Designing a minibinder against an HTH deoR-type domain-containing protein

The surface in question, on an HTH deoR-type domain-containing protein, is made up of beta strands, the loops next to them and one face of a nearby helix. The binder has 66 residues, and each trial edits the parent sequence, meaning the best design so far. Everything said here about structures and binding is computed, and none of it is measured.

The target sequence: MEGDERRKKIIEILHGRKMPVSGTELAAELGVSRQVIVQDIALLRATDKNILSTNKGYIFFDGAQEENRKKRTYKVKHKDEEILDELFAIVDMGGKIRDVVVEHGIYGQISADLIINCRADAEAFVKKVEKYKTKPLNNLTHGIHFHTVEADSEEALNRIGEELERKGYLIR

The starting binder: PPPSITLREFKRRFFAAFGPDAEEVEDELDELEERFGSDDARLDREEYEELWSILRFLLPAALSSA

Co-folded model of the target and the binder:
Amino acid sequence: MEGDERRKKIIEILHGRKMPVSGTELAAELGVSRQVIVQDIALLRATDKNILSTNKGYIFFDGAQEENRKKRTYKVKHKDEEILDELFAIVDMGGKIRDVVVEHGIYGQISADLIINCRADAEAFVKKVEKYKTKPLNNLTHGIHFHTVEADSEEALNRIGEELERKGYLIR
Amino acid sequence: PPPSITLREFKRRFFAAFGPDAEEVEDELDELEERFGSDDARLDREEYEELWSILRFLLPAALSSA
Repeated sequence: MEGDERRKKIIEILHGRKMPVSGTELAAELGVSRQVIVQDIALLRATDKNILSTNKGYIFFDGAQEENRKKRTYKVKHKDEEILDELFAIVDMGGKIRDVVVEHGIYGQISADLIINCRADAEAFVKKVEKYKTKPLNNLTHGIHFHTVEADSEEALNRIGEELERKGYLIR
Repeated sequence: PPPSITLREFKRRFFAAFGPDAEEVEDELDELEERFGSDDARLDREEYEELWSILRFLLPAALSSA
């Protein structure tokens, strides 16, 4: 059996089982050594196959679902009091926020993960901003920052961009 | 005393101000240390205030993801 055929069968096995499959079990099913299976898994990961290693074996994550999510990074500017309106505009159009990035001339890009999937997440985030009694943006950045947003389609990302632009938050 | 402090002293002051919560931006501080070449790199007052403001701004986001 050629390596390409074997790797396709690994995907079929992992997808069909819907539970972890050990390297030893894969080796036995395919008639190869465990070391060949380990090498095959490495090659599959290098080609963007989503295989997770767990203490009980390998799990295949359905790549078709991963490929349906689209991403776009928006450069935005707004006042501190407009944070909720900006975040609501994104999530109300089906966007899911994944990060925040500040860019500085000396420090470069400094970023944090920011997971906002709904209005409740946005409100919880602003409550944490109040806890630290901080200005989310200061005069140094003039309110400019970036968000990476996921959505189900390019059309949703287009609508999000149009809404941010209509509200005056989107900048080039 | 000089108008500047080291990145090491900046990190110490930041952790003193925000306690364990500051751990959520420790990777960003470590990346800055690598960019400056050492934690003995010095920040003047304006550089200190700007870095403090950026990290303070990012902290609520980092905590929301933790």

Trial 1 makes the edits Ala17Arg and Pro60Ala, and predicted affinity increases. The starting binder cannot be placed on the target with confidence, but now Ala60, in the binder's third helix, rests against target Lys128 and Val129. Arg17 finds no lasting partner. Proline lacks the backbone NH that a helix needs, so removing it plausibly steadies this segment, though the edits are not tested separately. Both enter the parent sequence.

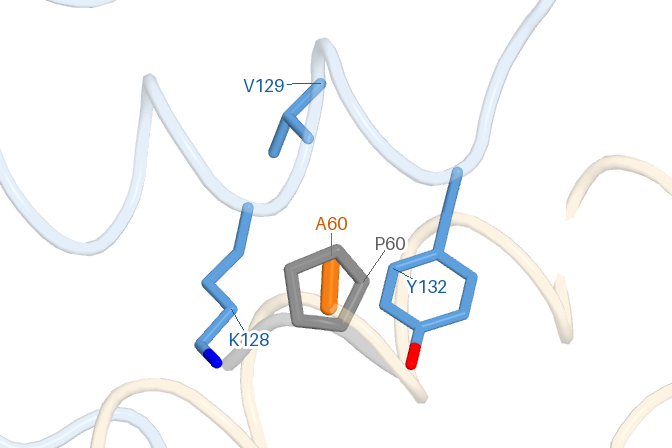
Pro60Ala near target Lys128, Val129 and Tyr132, with the old binder laid onto the new pose, the old side chain gray, the new one orange and target residues blue. These views use one predicted model apiece and draw its polar contacts as dashes; a bond that most other predictions lack is treated as absent in the text.

Trial 2 pairs Glu26Lys with Glu47Ile and gives a poorer predicted binder. Position 26 stays off the target, and Ile47 touches target Ile106 as the glutamate does. Binder Arg35 gains contact with Tyr107, but Leu43 loses it, and Phe57 leaves target Val102. The greasier side chain brings no new partner, and the parent sequence stands.

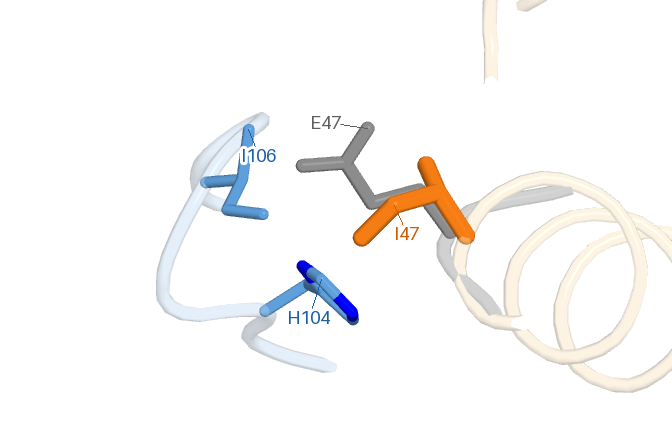
Glu47Ile beside target His104 and Ile106.

In trial 3, Phe18Leu and Leu58Phe are predicted to diminish binding. The parent's Phe18 lies against target Tyr132, and its Leu58 against Val100, Ile110, Ser111 and Ala112. The variant has no reliable placement. A rigid ring may fit badly against those strands, or leucine may be a weak substitute beside the tyrosine.

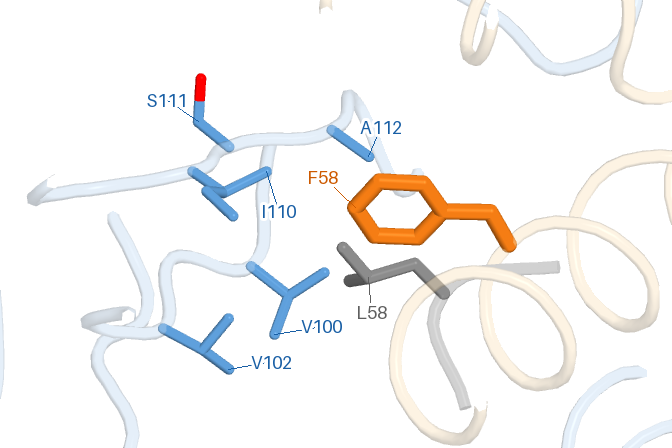
Leu58Phe with target Val100, Val102, Ile110, Ser111 and Ala112.

With Asp27Gln and Ile54Phe in trial 4, predicted affinity decreases sharply. The first edit removes the charge behind a salt bridge to target Arg34. The second puts a larger ring where isoleucine nestles among Val102, His104, Ile110 and Thr141. Either could explain why the model no longer settles on a binding position.

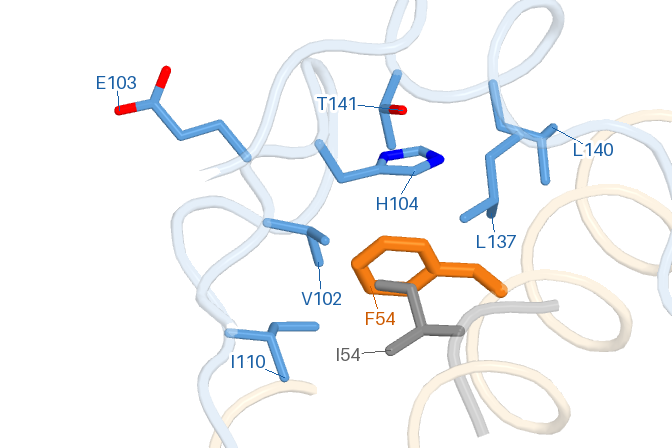
Ile54Phe among target residues including Val102, His104, Ile110 and Thr141.

Trial 5 combines Glu28Asp, Ile54Tyr, Phe57Asn and Ala62Ser, and is a far poorer predicted binder. Again the placement is uncertain. In the parent, Phe57 covers a hydrophobic patch of target Val100, Val102, Phe125, Val129, Leu137 and Leu140, which a small polar asparagine seems ill suited to fill. Position 54 also receives another ring, position 28 is shortened beside Ile110, and position 62 is only at the fringe, so the blame cannot be pinned on one edit.

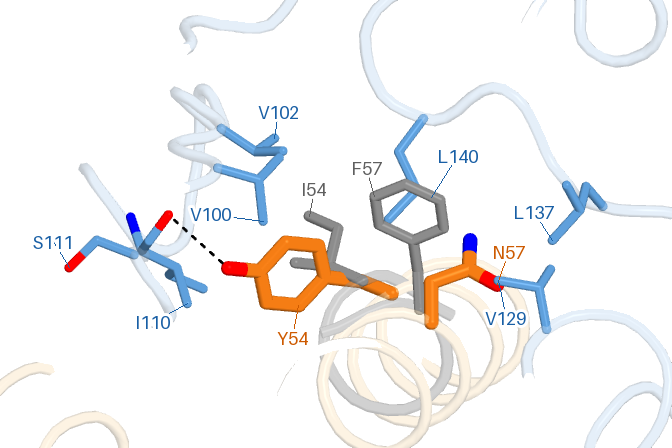
Ile54Tyr and Phe57Asn near target Val100, Val102, Ile110, Val129, Leu137 and Leu140.

Trial 6 brings Glu28Gln and Glu47Asn, which are predicted to boost binding. Gln28 keeps the contact with target Ile110 and adds a hydrogen bond to the backbone of Ser111. Unlike glutamate, its amide can donate a hydrogen bond, which may suit an exposed strand. Position 47 trades its contact with Ile106 for a hydrogen bond from its own backbone to Tyr107, while binder Glu50 and Arg56 pick up Leu140 and Thr134. Both edits are carried forward.

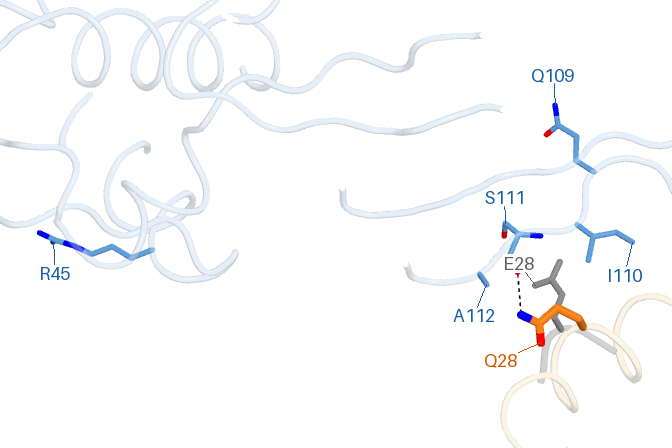
Glu28Gln beside target Gln109, Ile110, Ser111 and Ala112.

Leu55Phe and Ser65Gly, in trial 7, make the design far inferior by the score. Phe55 sits more fully on target Ile110 than leucine does. Gly65, however, gives up serine's contact with Asp113 and its hydrogen bond to the Ile115 backbone, and Asn47 loses its bond to Tyr107. Flexible glycine may loosen the end of the helix, although the new ring could also be responsible.

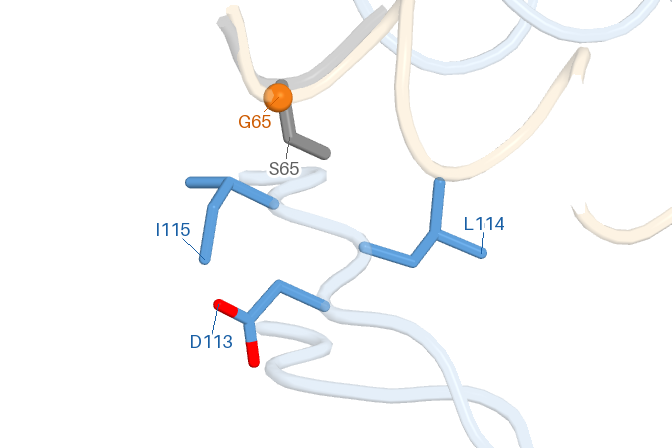
Ser65Gly next to target Asp113, Leu114 and Ile115.

Trial 8 tests Gln28Asn with Leu63Phe, and predicted affinity decreases steeply. Asn28 preserves both the Ile110 contact and the Ser111 hydrogen bond. Phe63 keeps target Tyr132 but loses Lys128. Elsewhere Phe36 gains Ile106, while Glu50 parts from His104 and Arg56 loses a hydrogen bond to Thr134. These changes point tentatively to position 63, but hardly account for so large a drop.

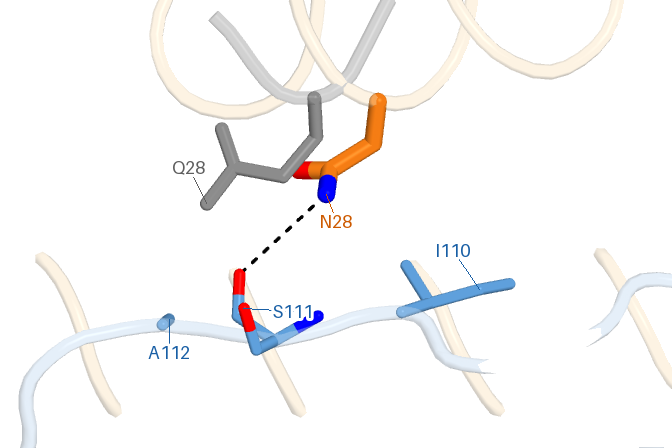
Gln28Asn beside target Ile110, Ser111 and Ala112.

Trial 9 introduces Phe18Tyr, Phe36Trp, Arg56Thr and Leu58Met, leaving predicted binding essentially unchanged. Tyr18 still meets target Tyr132, Trp36 adds Ile106 to its Tyr107 contact, and flexible Met58 extends to Val100 and Val102. Thr56 only grazes Tyr132, giving up arginine's hydrogen bonds to the Tyr132 backbone and Thr134, and Phe57 slips off Val102. Gains and losses may cancel, and none of these edits is kept here.

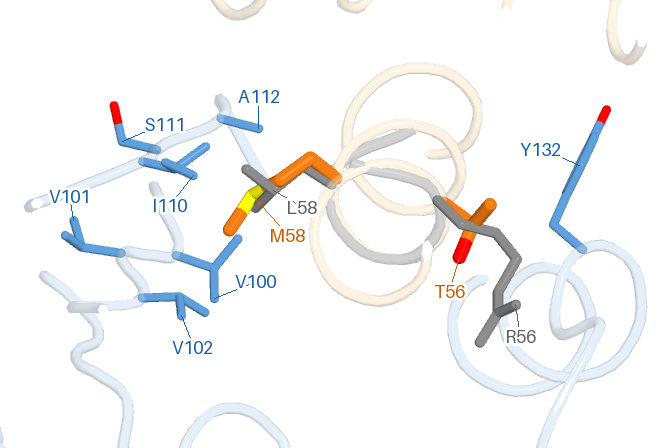
Leu58Met and Arg56Thr with target Val100, Val102, Ile110, Ser111, Ala112 and Tyr132.

In trial 10, Arg17Gln and Ala62Glu yield a better predicted binder. Neither residue at 17 has a steady hold on the target. Where Ala62 merely brushes target Asp113, the longer Glu62 lies on Ala112 and hydrogen bonds to the Asp113 backbone, and Ser65 gains a bond to the backbone of Leu114. These additions appear to outweigh the repulsion expected between Glu62 and Asp113. The pair joins the parent sequence.

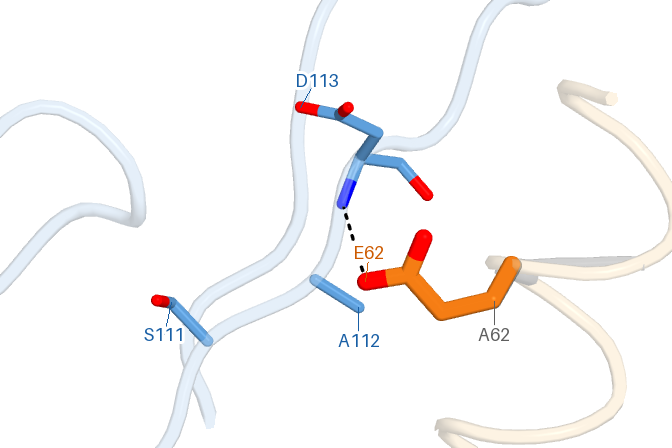
Ala62Glu near target Ser111, Ala112 and Asp113, with the old binder laid onto the new pose.

Trial 11 applies Gln17Arg, Phe36Met, Arg56Thr and Ser64Gln, and predicted affinity increases. Ser64 touches only target Phe125, whereas Gln64 also reaches Leu114 and hydrogen bonds to Lys128 and the backbones of Asp121 and Phe125. The restored Arg17 skims Lys131, Tyr132 and Thr134, and Met36 keeps Tyr107. Thr56 stays on Tyr132 but drops arginine's Lys133 contact and its bond to the Val129 backbone. The long amide at 64 is the likeliest contributor, though it is not isolated. All four edits are carried forward.

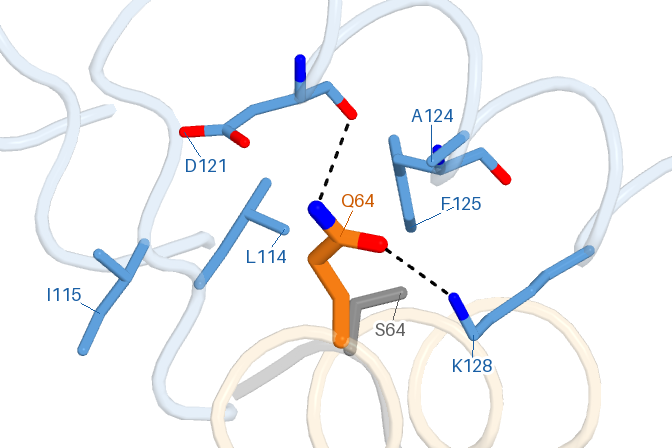
Ser64Gln among target Leu114, Asp121, Phe125 and Lys128.

Phe18Ile, Asp21Tyr, Leu58Asn and Ala60Asp make up trial 12 and are predicted to diminish binding greatly. No dependable complex emerges. Asn58 puts a polar group where leucine covers target Ile110 and Ala112, and Asp60 brings a charge to alanine's seat against Phe125, Lys128 and Val129. Burying such groups is usually costly. The edits at 18 and 21, both near Tyr132, may add to the damage.

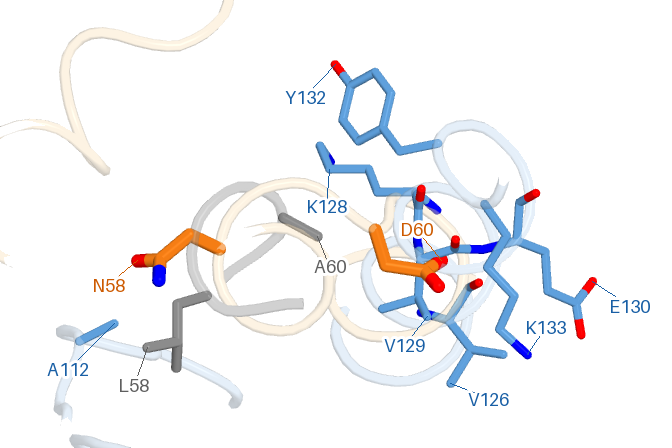
Ala60Asp and Leu58Asn near target Ala112, Lys128, Val129 and Tyr132, with the variant laid onto the earlier design's pose.

Trial 13, with Leu43Glu and Glu49Val, is a much poorer predicted binder. Glu43 abandons target Tyr107, while position 49 goes from a faint touch on Lys135 to resting on Leu137. The whole binder shifts: Ser4 and Ile5 engage Gln109, and Ile5 also meets Tyr107, but Phe18 leaves Tyr132 and Gln28 loses Ile110 and Ser111. A charge at 43, or a new hydrophobic spot at 49, may steer it into this less favorable arrangement.

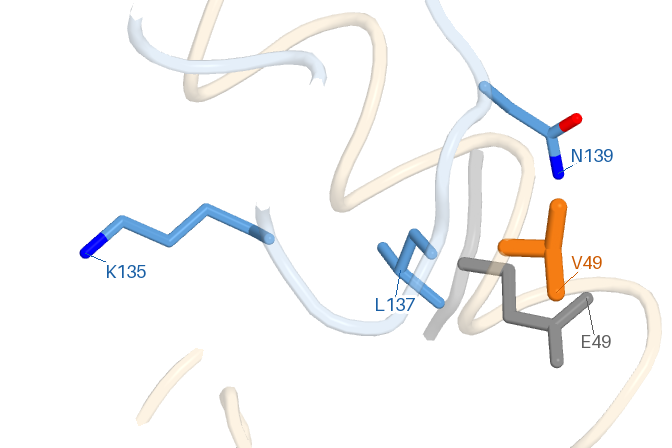
Glu49Val near target Lys135, Leu137 and Asn139.

For Glu26Asp and Leu43Val in trial 14, predicted affinity holds about level. Position 26 remains away from the interface, and the shorter Val43 only just reaches target Tyr107. Close contact from position 43 therefore seems dispensable, so any harm from Glu43 would more likely come from its charge. The parent sequence is retained.

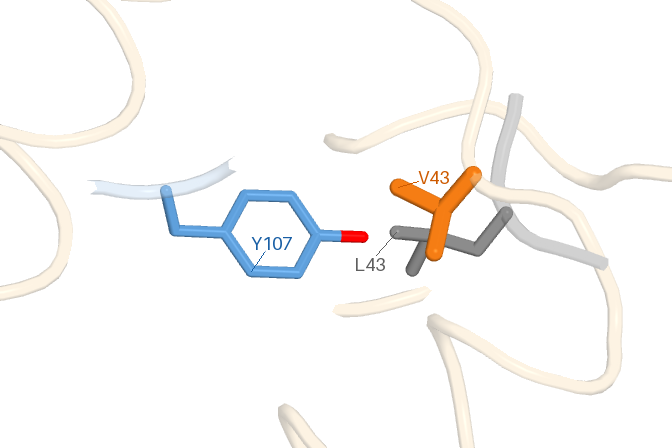
Leu43Val beside target Tyr107.

Trial 15 makes Met36Tyr and Gln64Met, and predicted affinity decreases. Tyr36 stays on target Tyr107. Met64 lies along Asp121, Ala124, Phe125 and Lys128 but makes none of glutamine's hydrogen bonds, and neighboring Ser65 loses its Leu114 backbone bond and Ile115 contact. Length without a polar tip appears insufficient at 64.

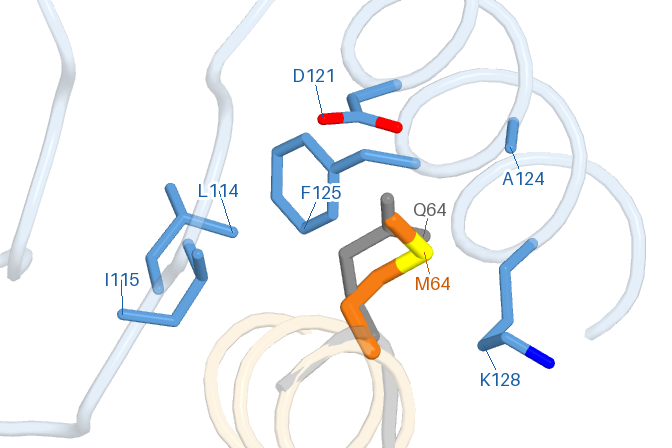
Gln64Met with target Leu114, Asp121, Ala124, Phe125 and Lys128.

In trial 16, Met36Ile and Ala61Tyr produce a far poorer predicted binder. The model cannot place it with any certainty. The parent's Ala61 is tucked against target Leu114 and Phe125, where a tyrosine probably has no room. Branched isoleucine replacing the methionine on Tyr107 could contribute too.

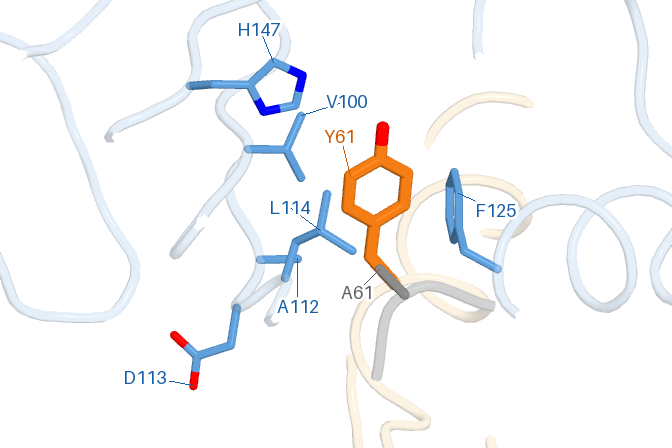
Ala61Tyr among target Val100, Ala112, Leu114, Phe125 and His147.

Arg35Glu and Gln64Ile, in trial 17, are predicted to diminish binding. Arg35 hydrogen bonds to the backbones of target Tyr107 and Gln109, while Glu35, which cannot donate such bonds, loses touch with the target. Ile64 keeps only Phe125, and Ser65 again loses its bond to Leu114. Both edits strip out hydrogen bonding, so either may be at fault.

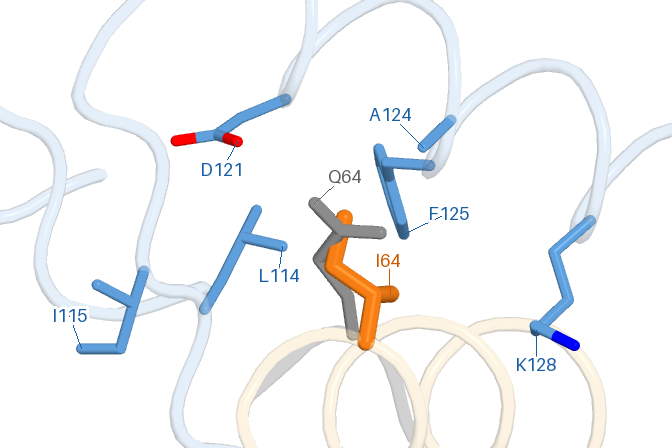
Gln64Ile with target Leu114, Asp121, Phe125 and Lys128.

Trial 18 tries Leu58Ile and Ala60Leu, and the result is inferior by the score. Ile58 keeps leucine's partners, target Ile110, Ser111 and Ala112. Leu60 gains Tyr132 but loses Phe125, while binder Leu63 comes off Lys128 and Tyr132, and Gln64 loses its bond to the Phe125 backbone. The extra bulk at 60 may prop the two helices apart.

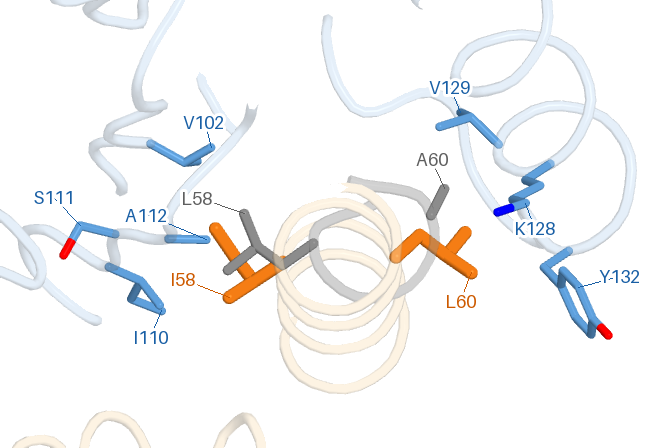
Leu58Ile and Ala60Leu near target Ile110, Ser111, Ala112, Lys128, Val129 and Tyr132.

With Asn47Glu and Glu62Arg in trial 19, predicted affinity decreases markedly. Glu47 touches target Ile106 and bonds to Tyr107 through its backbone, where Asn47 rests on Tyr107. Arg62 keeps Ala112 and removes the like-charge pairing with Asp113, yet forms no salt bridge, and its hydrogen bond goes to the Ser111 backbone instead. Gln28 loses its own bond to Ser111, Arg35 its bond to Gln109, and Leu43 its contact with Tyr107. Arginine may be competing with Gln28, though the return of a charge at 47 could matter as well.

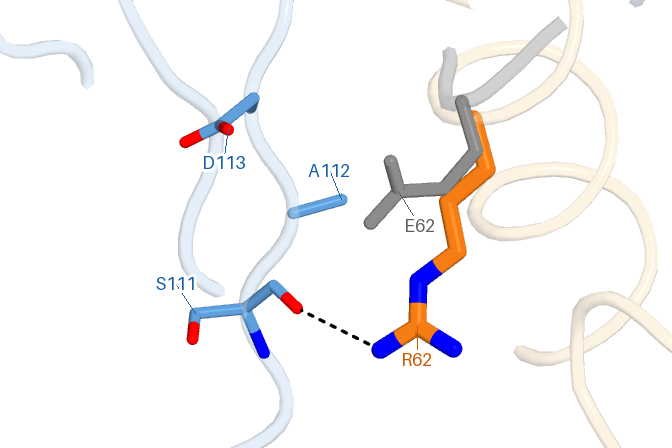
Glu62Arg beside target Ser111, Ala112 and Asp113.

The best design overall comes from trial 11. It is a far better predicted binder than the start, with a confidently modelled interface, and carries Ala17Arg, Glu28Gln, Phe36Met, Glu47Asn, Arg56Thr, Pro60Ala, Ala62Glu and Ser64Gln.

Its sequence: PPPSITLREFKRRFFARFGPDAEEVEDQLDELEERMGSDDARLDRENYEELWSILTFLLAAELQSA

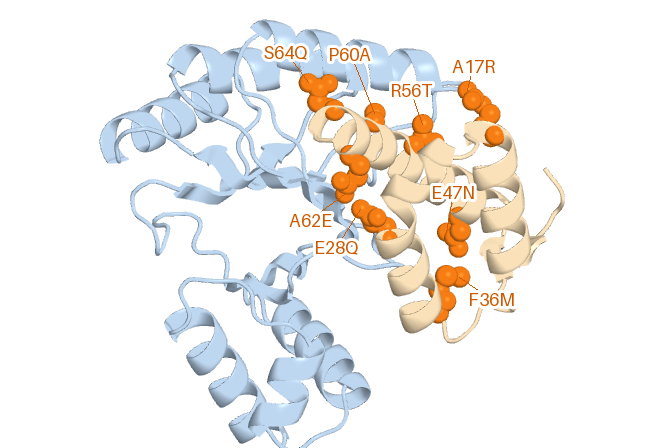
The whole final complex, with the target pale blue, the binder pale orange and side chains that differ from the start as orange spheres.

Against this target, the predictions favor a binder whose third helix carries a closely fitted hydrophobic face: Ile54 on target Val102 and His104, Phe57 on the patch around Val100, Phe125 and Val129, and leucine or methionine at 58 on Ile110 and Ala112. They favor small alanines at 60 and 61 against the target helix, with Leu63 and an aromatic residue at 18 beside Tyr132. Around that core, they favor side chains that hydrogen bond to the target's backbone, namely Gln28, Arg35, Glu62, Gln64 and Ser65, along with neutral residues at 36, 43 and 47 near Tyr107.

Because edits come in groups, the warnings are inferences. The predictions argue against proline or added bulk at 60, rings at 54, 58, 61 and 63, polar or charged groups in the hydrophobic core, nonpolar replacements at 64, glycine at 65, and arginine at 62, however attractive its charge looks next to target Asp113.